Designing an antibody Fv against the thiamine biosynthesis protein ThiS

The target, ThiS from Thermodesulfobacteriota: MRITVNGQPETTTARTIDQLIFGKGLIPERLVVEHNRVVVPQAQWPDSQLQEDDVLELLSFVGGG

The starting binder, an antibody Fv: VH: QVQLVQSGAEVKKPGASVKVSCKASGYTFTDYYIHWVRQAPGQGLEWVGWIDPDIGKTFYAQKFRGRVTMTRDTSISTAYMELSRLRSDDTAVYYCARDRSPDTPGIFAYWGRGTLVTVSS VL: QAVLTQPPSVSGAPGQRVTISCTGSSSNIGAGSKVHWYQQLPGTAPKLLIYGNNNRPSGVPDRFSGSKSGTSASLAITGLQAEDEADYYCQSADEIIMNLVFGGGTQLTVL

Co-folded model of the target and the binder:
């Protein structure tokens, strides 16, 4: 499956947002995910299906203390 | 100097539960995940899950869901792993490990010495 | 068994070069997941040797190096020394099973 993450094309076998985030080794509690321009809350990631040509923005909370 | 000091060896019968502790020192306990990794005798490493000690949130490998509980006590900088309904193939050394950095889980830079749990009838 | 496949054993003479392979799949190494390597001396806990495919932590000699290509990774050890005799594990993440996954381990013998 081809998707775009933070403006970069990539290939993934992940079917859901939580699978994608896990495979990237990211801290879920420090991440905001936009899926096709819609913010998706962490509780919904397991049910949020990925599709060909999806666009994701992964935004990390940096240095908040 | 980061240290993870684990509780002593345990001998259990099938069907029992075991609770292993991991006391952390030399860093801010709540800033890093604690992972649990086990190694059966003569076998490889197997990841059990992690805990975020700041908020107590956990994530378990599917194989252990329903049998494992990870907790912590931030007042004494200690993480715990409890495994229930023990069977003979749960015999292993159980390690706690801390991530290398607070931002990227799954790089095990610091390890406890391990706790041998033996399950025999 | 192990999600990542390693040879069960490799051997080399002092001063030689050895490599240890780590073969994954499209859902882990092939999905871009980073590969980490651990050294385990007999009777001890694992020690982080390489992280993020090719980075050495402080205190790890530059004769240890890692690489990744496609669905596989490799640990190279040059200038082989007797103290390198240990078990070596690769580790990554699998996005489908949502698990941190290890290789089965490779026993390195220095002859």
């Amino acid at each position: 499956m081809r998707i775009t993450v933070n403006g970069q094309p990539e290939t993934t076998t992940a079917r859901t947002i939580d699978q994608l985030i896990f495979g990237k080794g990211l801290i879920p509690e420090r991440l905001v995910v936009e899926h096709n321009r819609v913010v998706v809350p962490q509780a919904q990631w397991p049910d949020s299906q990925l599709q060909e040509d999806d666009v994701l923005e992964l935004l990390s909370f940096v240095g908040g203390g | 100097q980061v240290q993870l000091v684990q509780s002593g060896a345990e001998v259990k019968k099938p069907g029992a539960s075991v609770k292993v502790s991991c006391k952390a020192s030399g860093y801010t306990f709540t800033d890093y995940y604690i992972h649990w990794v086990r190694q059966a005798p003569g076998q490889g490493l197997e990841w059990v899950g992690w805990i975020d000690p700041d908020i107590g949130k956990t994530f378990y490998a599917q194989k252990f869901r329903g049998r494992v509980t990870m907790t912590r006590d931030t007042s004494i900088s200690t993480a715990y792993m409890e495994l229930s309904r023990l069977r003979s193939d749960d015999t292993a050394v159980y390690y706690c490990a801390r991530d290398r950095s607070p931002d990227t889980p799954g790089i095990f830079a610091y390890w406890g010495r391990g706790t041998l749990v033996t399950v025999s009838s | 068994q192990a999600v990542l496949t390693q040879p069960p054993s490799v051997s080399g003479a002092p001063g030689q070069r050895v490599t240890i392979s780590c073969t994954g799949s499209s859902s882990n190494i092939g999905a871009g997941s980073k590969v980490h390597w651990y050294q385990q001396l007999p009777g001890t806990a694992p020690k982080l040797l390489i992280y993020g495919n090719n980075n050495r932590p402080s205190g790890v000699p530059d004769r240890f190096s890692g690489s990744k290509s496609g669905t596989s990774a490799s640990l190279a050890i040059t200038g082989l020394q007797a103290e390198d005799e240990a078990d070596y594990y690769c580790q990554s993440a699998d996005e489908i099973i949502m698990n941190l996954v290890f290789g089965g381990g490779t026993q390195l013998t220095v002859l």

Binder residues are called heavy or light, and numbering is sequential along each chain. Every contact and outcome here comes from computed structures, and nothing has been measured.

The site centers on target F22, a helix residue surrounded by heavy W47, W50 and F59 and light M98 and L100. On one side, light E95 hydrogen-bonds to target T12, T13 and A14, and the backbone of light I96 to target Q19. On the other lies a target loop running from G25 to R30. Heavy P105 rests against its beginning, heavy Y33, D52, I55 and K57 gather around target E29, and heavy D103 forms a salt bridge with target R30.

With heavy P102→E in place, the first design is predicted to match the starting binder. This CDR-H3 position hydrogen-bonds to target R30 through its backbone, and glutamate keeps that bond without adding another. A backbone contact can survive a change of side chain, which may explain the tie. Proline stays.

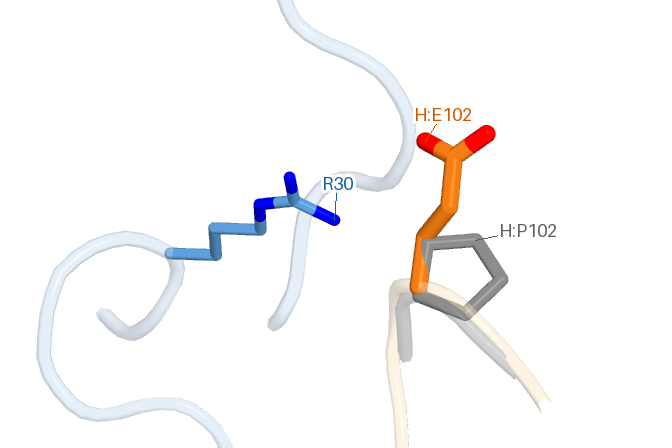
Heavy P102→E beside target R30, with the old side chain in gray, the new one in orange and the target in blue. Each close-up shows one of several predicted models, with close polar atoms joined by dashes; the description keeps to bonds found in a majority of the models.

Predicted binding for light L100→W is about equal to that of the starting binder. Leucine and tryptophan both lie against target F22 from CDR-L3, while light E95 loses its packing against target T13. The larger ring seems to offer no net advantage where a hydrophobic contact already exists, and leucine is retained.

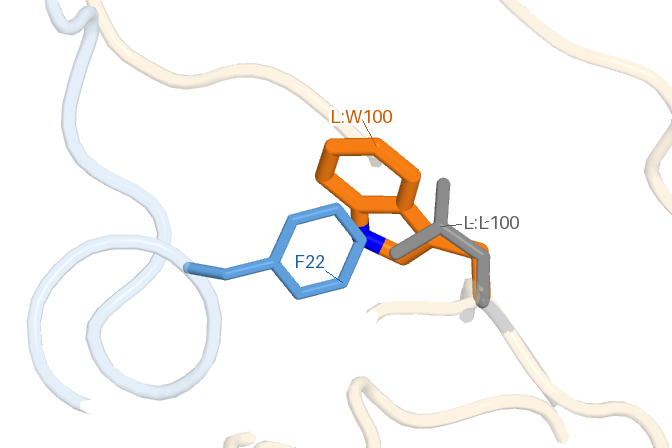
Light L100→W beside target F22.

The light A93→P swap boosts predicted affinity for the target. Alanine, also in CDR-L3, only grazes target F22 and G23, whereas proline settles against both. Glycine has no side chain, so the helix surface there can plausibly accept a compact ring, and proline may also stiffen the binder loop. This becomes the best design so far.

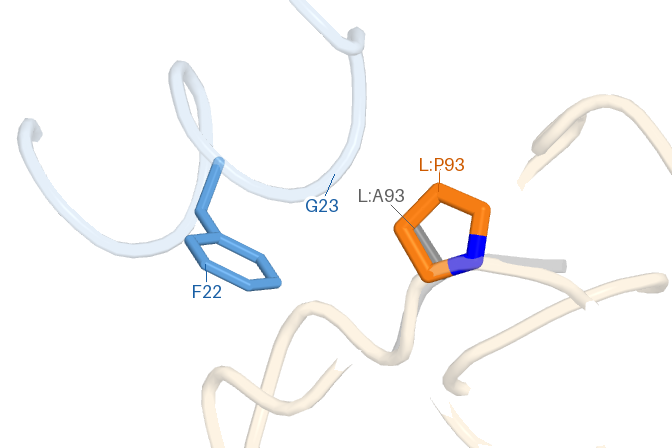
Light A93→P beside target F22 and G23.

On this new background, heavy P102→E renders the modelled binder no more or less sticky. Glutamate keeps the backbone bond and now also forms a salt bridge with target R30, while heavy K57 regains one with target E29. Charged groups must give up water to pair, a cost that may cancel the attraction. The swap is not kept.

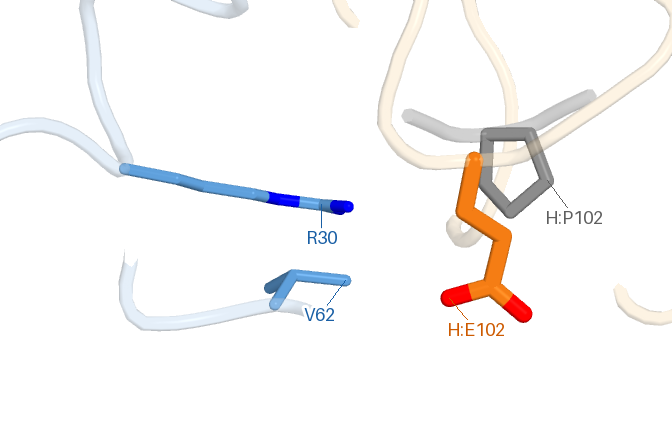
Heavy P102→E with target R30 and V62.

With light D94→S, predicted binding suffers badly. The aspartate in CDR-L3 only brushes target F22, yet the serine design cannot be placed reliably on the target, so there are no new contacts to interpret. Direct contact does not explain a loss this large. One possibility is that aspartate helps shape the loop that presents light P93, E95 and I96. Aspartate stays.

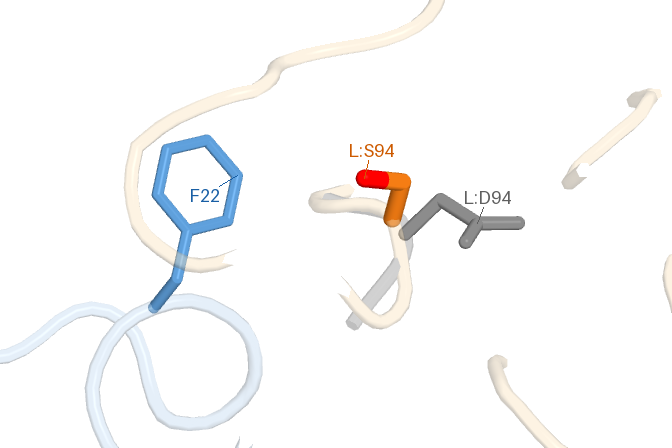
Light D94→S, laid onto the earlier design's pose, with target F22.

The computed outcome of heavy P105→L is an improvement. Proline in CDR-H3 lies against target G25, L26 and I27. Leucine keeps the contacts with G25 and I27, and its backbone now hydrogen-bonds to the backbone of target G25. Unlike proline, leucine has an amide hydrogen to donate and a less constrained backbone, and either could enable that bond. Elsewhere, heavy W50 slips off target F22, and the intermittent salt bridge from heavy K57 to target E29 reappears. The best design so far now carries light A93→P + heavy P105→L.

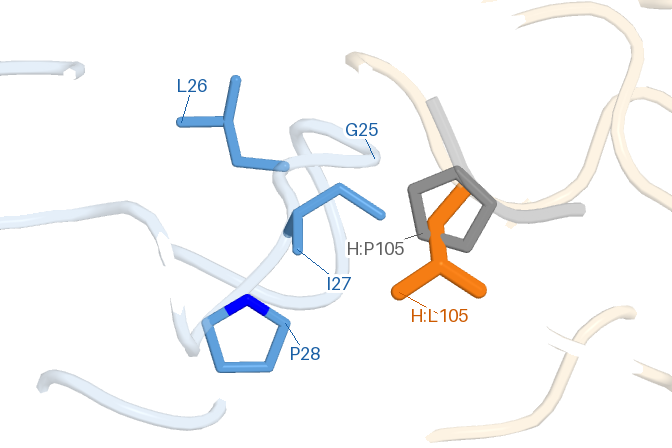
Heavy P105→L with target G25, L26, I27 and P28.

With heavy P102→E added to that pair, the binder is expected to match the best design so far. Again the backbone bond to target R30 persists and a salt bridge joins it. The tie holds across different backgrounds, with or without the bridge, suggesting that this side chain contributes little. Proline remains.

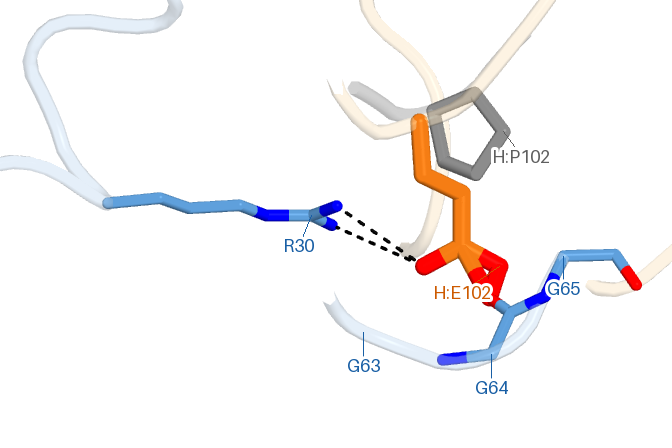
Heavy P102→E with target R30, G63, G64 and G65.

Predicted binding for light S27→Y is worse than that of the best design so far. Serine in CDR-L1 hardly reaches target T13. Tyrosine presses against it, and light E95 stops doing so. The ring may crowd a well-placed neighbor, but the same E95 contact disappears harmlessly with light L100→W, so the contacts do not fully explain the loss. Serine stays.

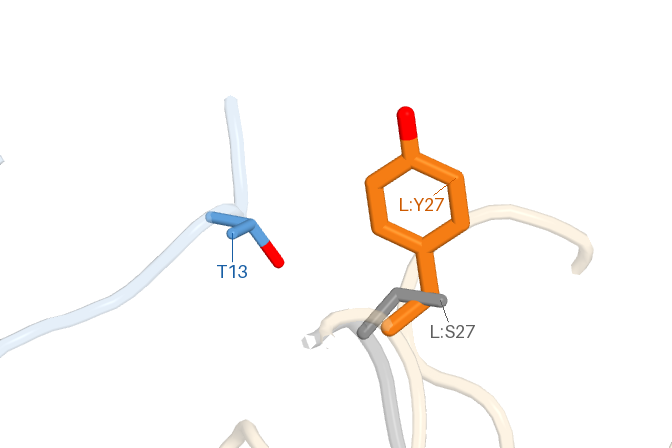
Light S27→Y beside target T13.

The heavy I55→H swap leaves predicted affinity about where it is. In CDR-H2, histidine leans on target E29 as isoleucine does. Heavy W50 recovers its contact with target F22, while heavy L105 loses its packing against target G25. These shifts may offset each other or simply matter little. Isoleucine is retained.

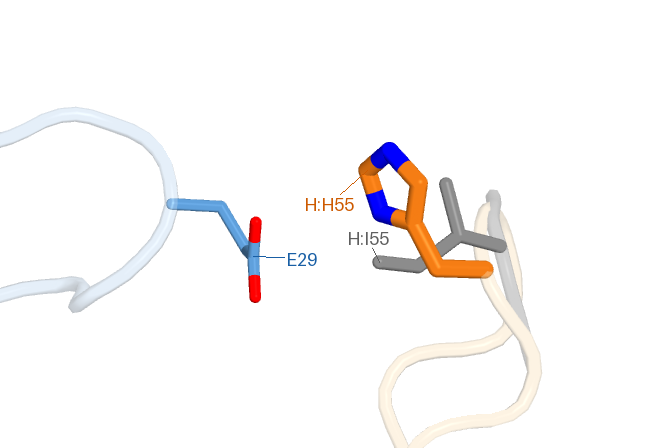
Heavy I55→H beside target E29.

Heavy D52→N renders the modelled binder stickier toward the target. Aspartate in CDR-H2 holds a negative charge close to the negative target E29. Asparagine is nearly the same size but neutral, and its amide hydrogen-bonds to that glutamate. Replacing repulsion with a hydrogen bond is the likely source of the gain, although heavy W50 also returns to target F22 and heavy K57 loses its salt bridge. The swap joins light P93 and heavy L105 in the best design so far.

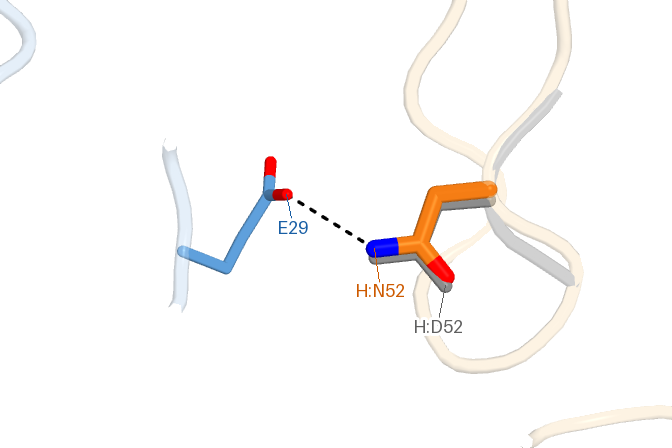
Heavy D52→N beside target E29.

With light S33→P, predicted binding is essentially unaffected. Serine in CDR-L1 hydrogen-bonds to the backbone of target G23, whereas proline simply rests against that residue. Heavy D103 also loses a contact it has picked up with target V62. Nonpolar packing seems able to stand in for the hydrogen bond, but it brings no gain, and serine stays.

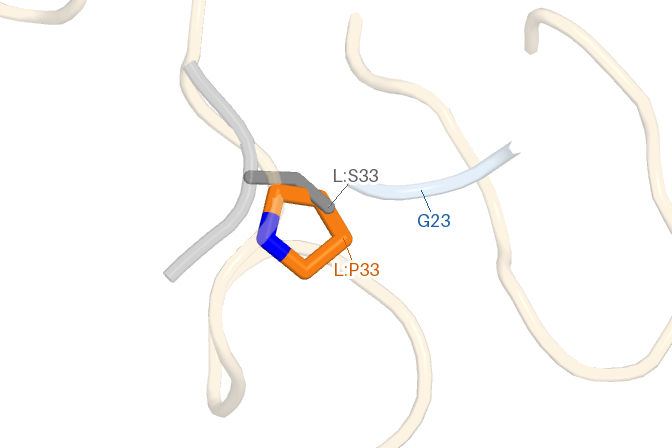
Light S33→P beside target G23.

The computed outcome of light D94→W is a loss. Tryptophan, like aspartate, scarcely meets target F22, but its surroundings change. Light S33 loses its bond to target G23, light E95 its packing against target T13, and heavy D103 its contact with target V62, while the backbone of light S27 gains a bond to target T13. Since both a small and a large replacement fare worse, aspartate probably has a structural role within the binder. It is retained.

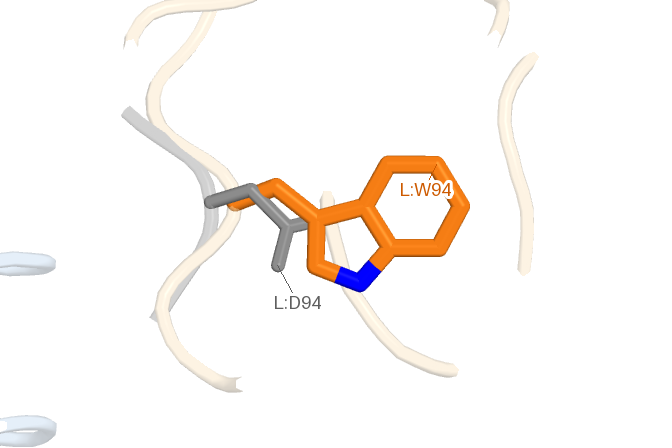
Light D94→W, with no target residue close enough to be drawn.

With heavy Y33→V in place, the binder is predicted to underperform the best design so far. Tyrosine in CDR-H1 lies against target I27 and hydrogen-bonds to target E29. Valine is shorter, has no hydroxyl and makes no lasting contact with the target. Heavy K57 moves against target E29, but apparently cannot make up the difference. Tyrosine stays.

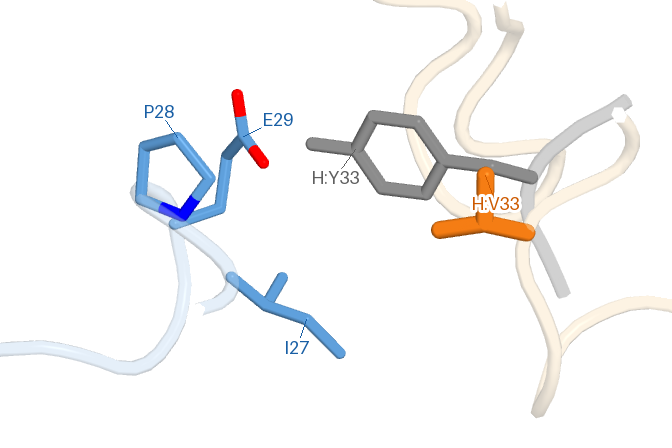
Heavy Y33→V with target I27, P28 and E29.

Predicted binding for heavy I55→N is level with that of the best design so far. Packing against target E29 gives way to a hydrogen bond with it. That glutamate already has partners in heavy Y33 and N52, so another may be worth no more than the packing it replaces. The swap is not carried forward.

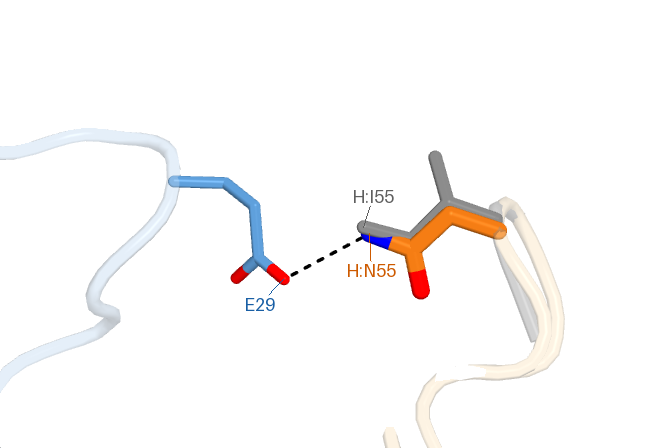
Heavy I55→N beside target E29.

The heavy I55→E swap spares predicted affinity. It replaces isoleucine's packing with a negative charge near target E29, and heavy D103 loses contact with target V62. The contacts alone would suggest a penalty. Yet histidine, asparagine and glutamate all tie with isoleucine, so heavy position 55 may be more exposed or mobile than heavy position 52, allowing water to screen the charge. Isoleucine remains.

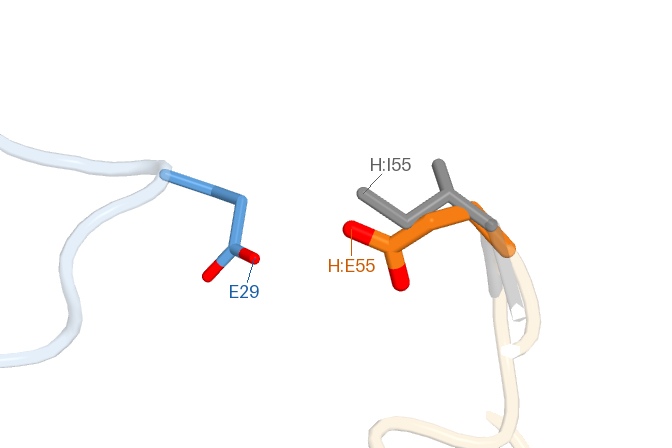
Heavy I55→E beside target E29.

The best design overall carries light A93→P + heavy P105→L + heavy D52→N. It is predicted to bind far better than the starting binder, and its interface is modelled with confidence.

Its sequence: VH: QVQLVQSGAEVKKPGASVKVSCKASGYTFTDYYIHWVRQAPGQGLEWVGWINPDIGKTFYAQKFRGRVTMTRDTSISTAYMELSRLRSDDTAVYYCARDRSPDTLGIFAYWGRGTLVTVSS VL: QAVLTQPPSVSGAPGQRVTISCTGSSSNIGAGSKVHWYQQLPGTAPKLLIYGNNNRPSGVPDRFSGSKSGTSASLAITGLQAEDEADYYCQSPDEIIMNLVFGGGTQLTVL

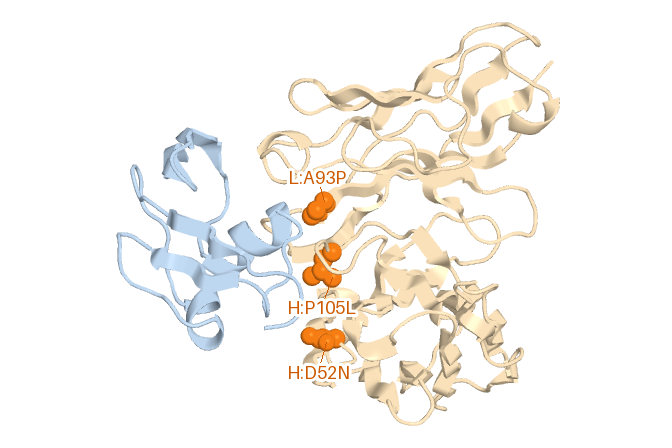
The whole final complex, with the target in pale blue, the binder in pale orange and the side chains that differ from the start as orange spheres.

The predictions favor a hydrophobic cradle for target F22, built from heavy W47, W50 and F59 and light M98 and L100, with a compact proline at light 93 covering target G23 as well. Along the target loop, they favor leucine at heavy 105, which combines a backbone bond to target G25 with nonpolar contact to target I27. Target E29 is well served by neutral hydrogen-bond donors: asparagine at heavy 52 and tyrosine at heavy 33. At the flanks, light E95 bonds to target T12 through A14 and heavy D103 pairs with target R30, though no swap tests either directly.

Heavy 55 and 102 and light 33 and 100 tolerate the replacements tried without benefiting, even where a new hydrogen bond or salt bridge forms. The predictions argue against leaving aspartate at heavy 52, shortening heavy Y33 to valine, placing a bulky ring at light 27, and replacing light D94, which appears to matter despite having almost no contact with the target.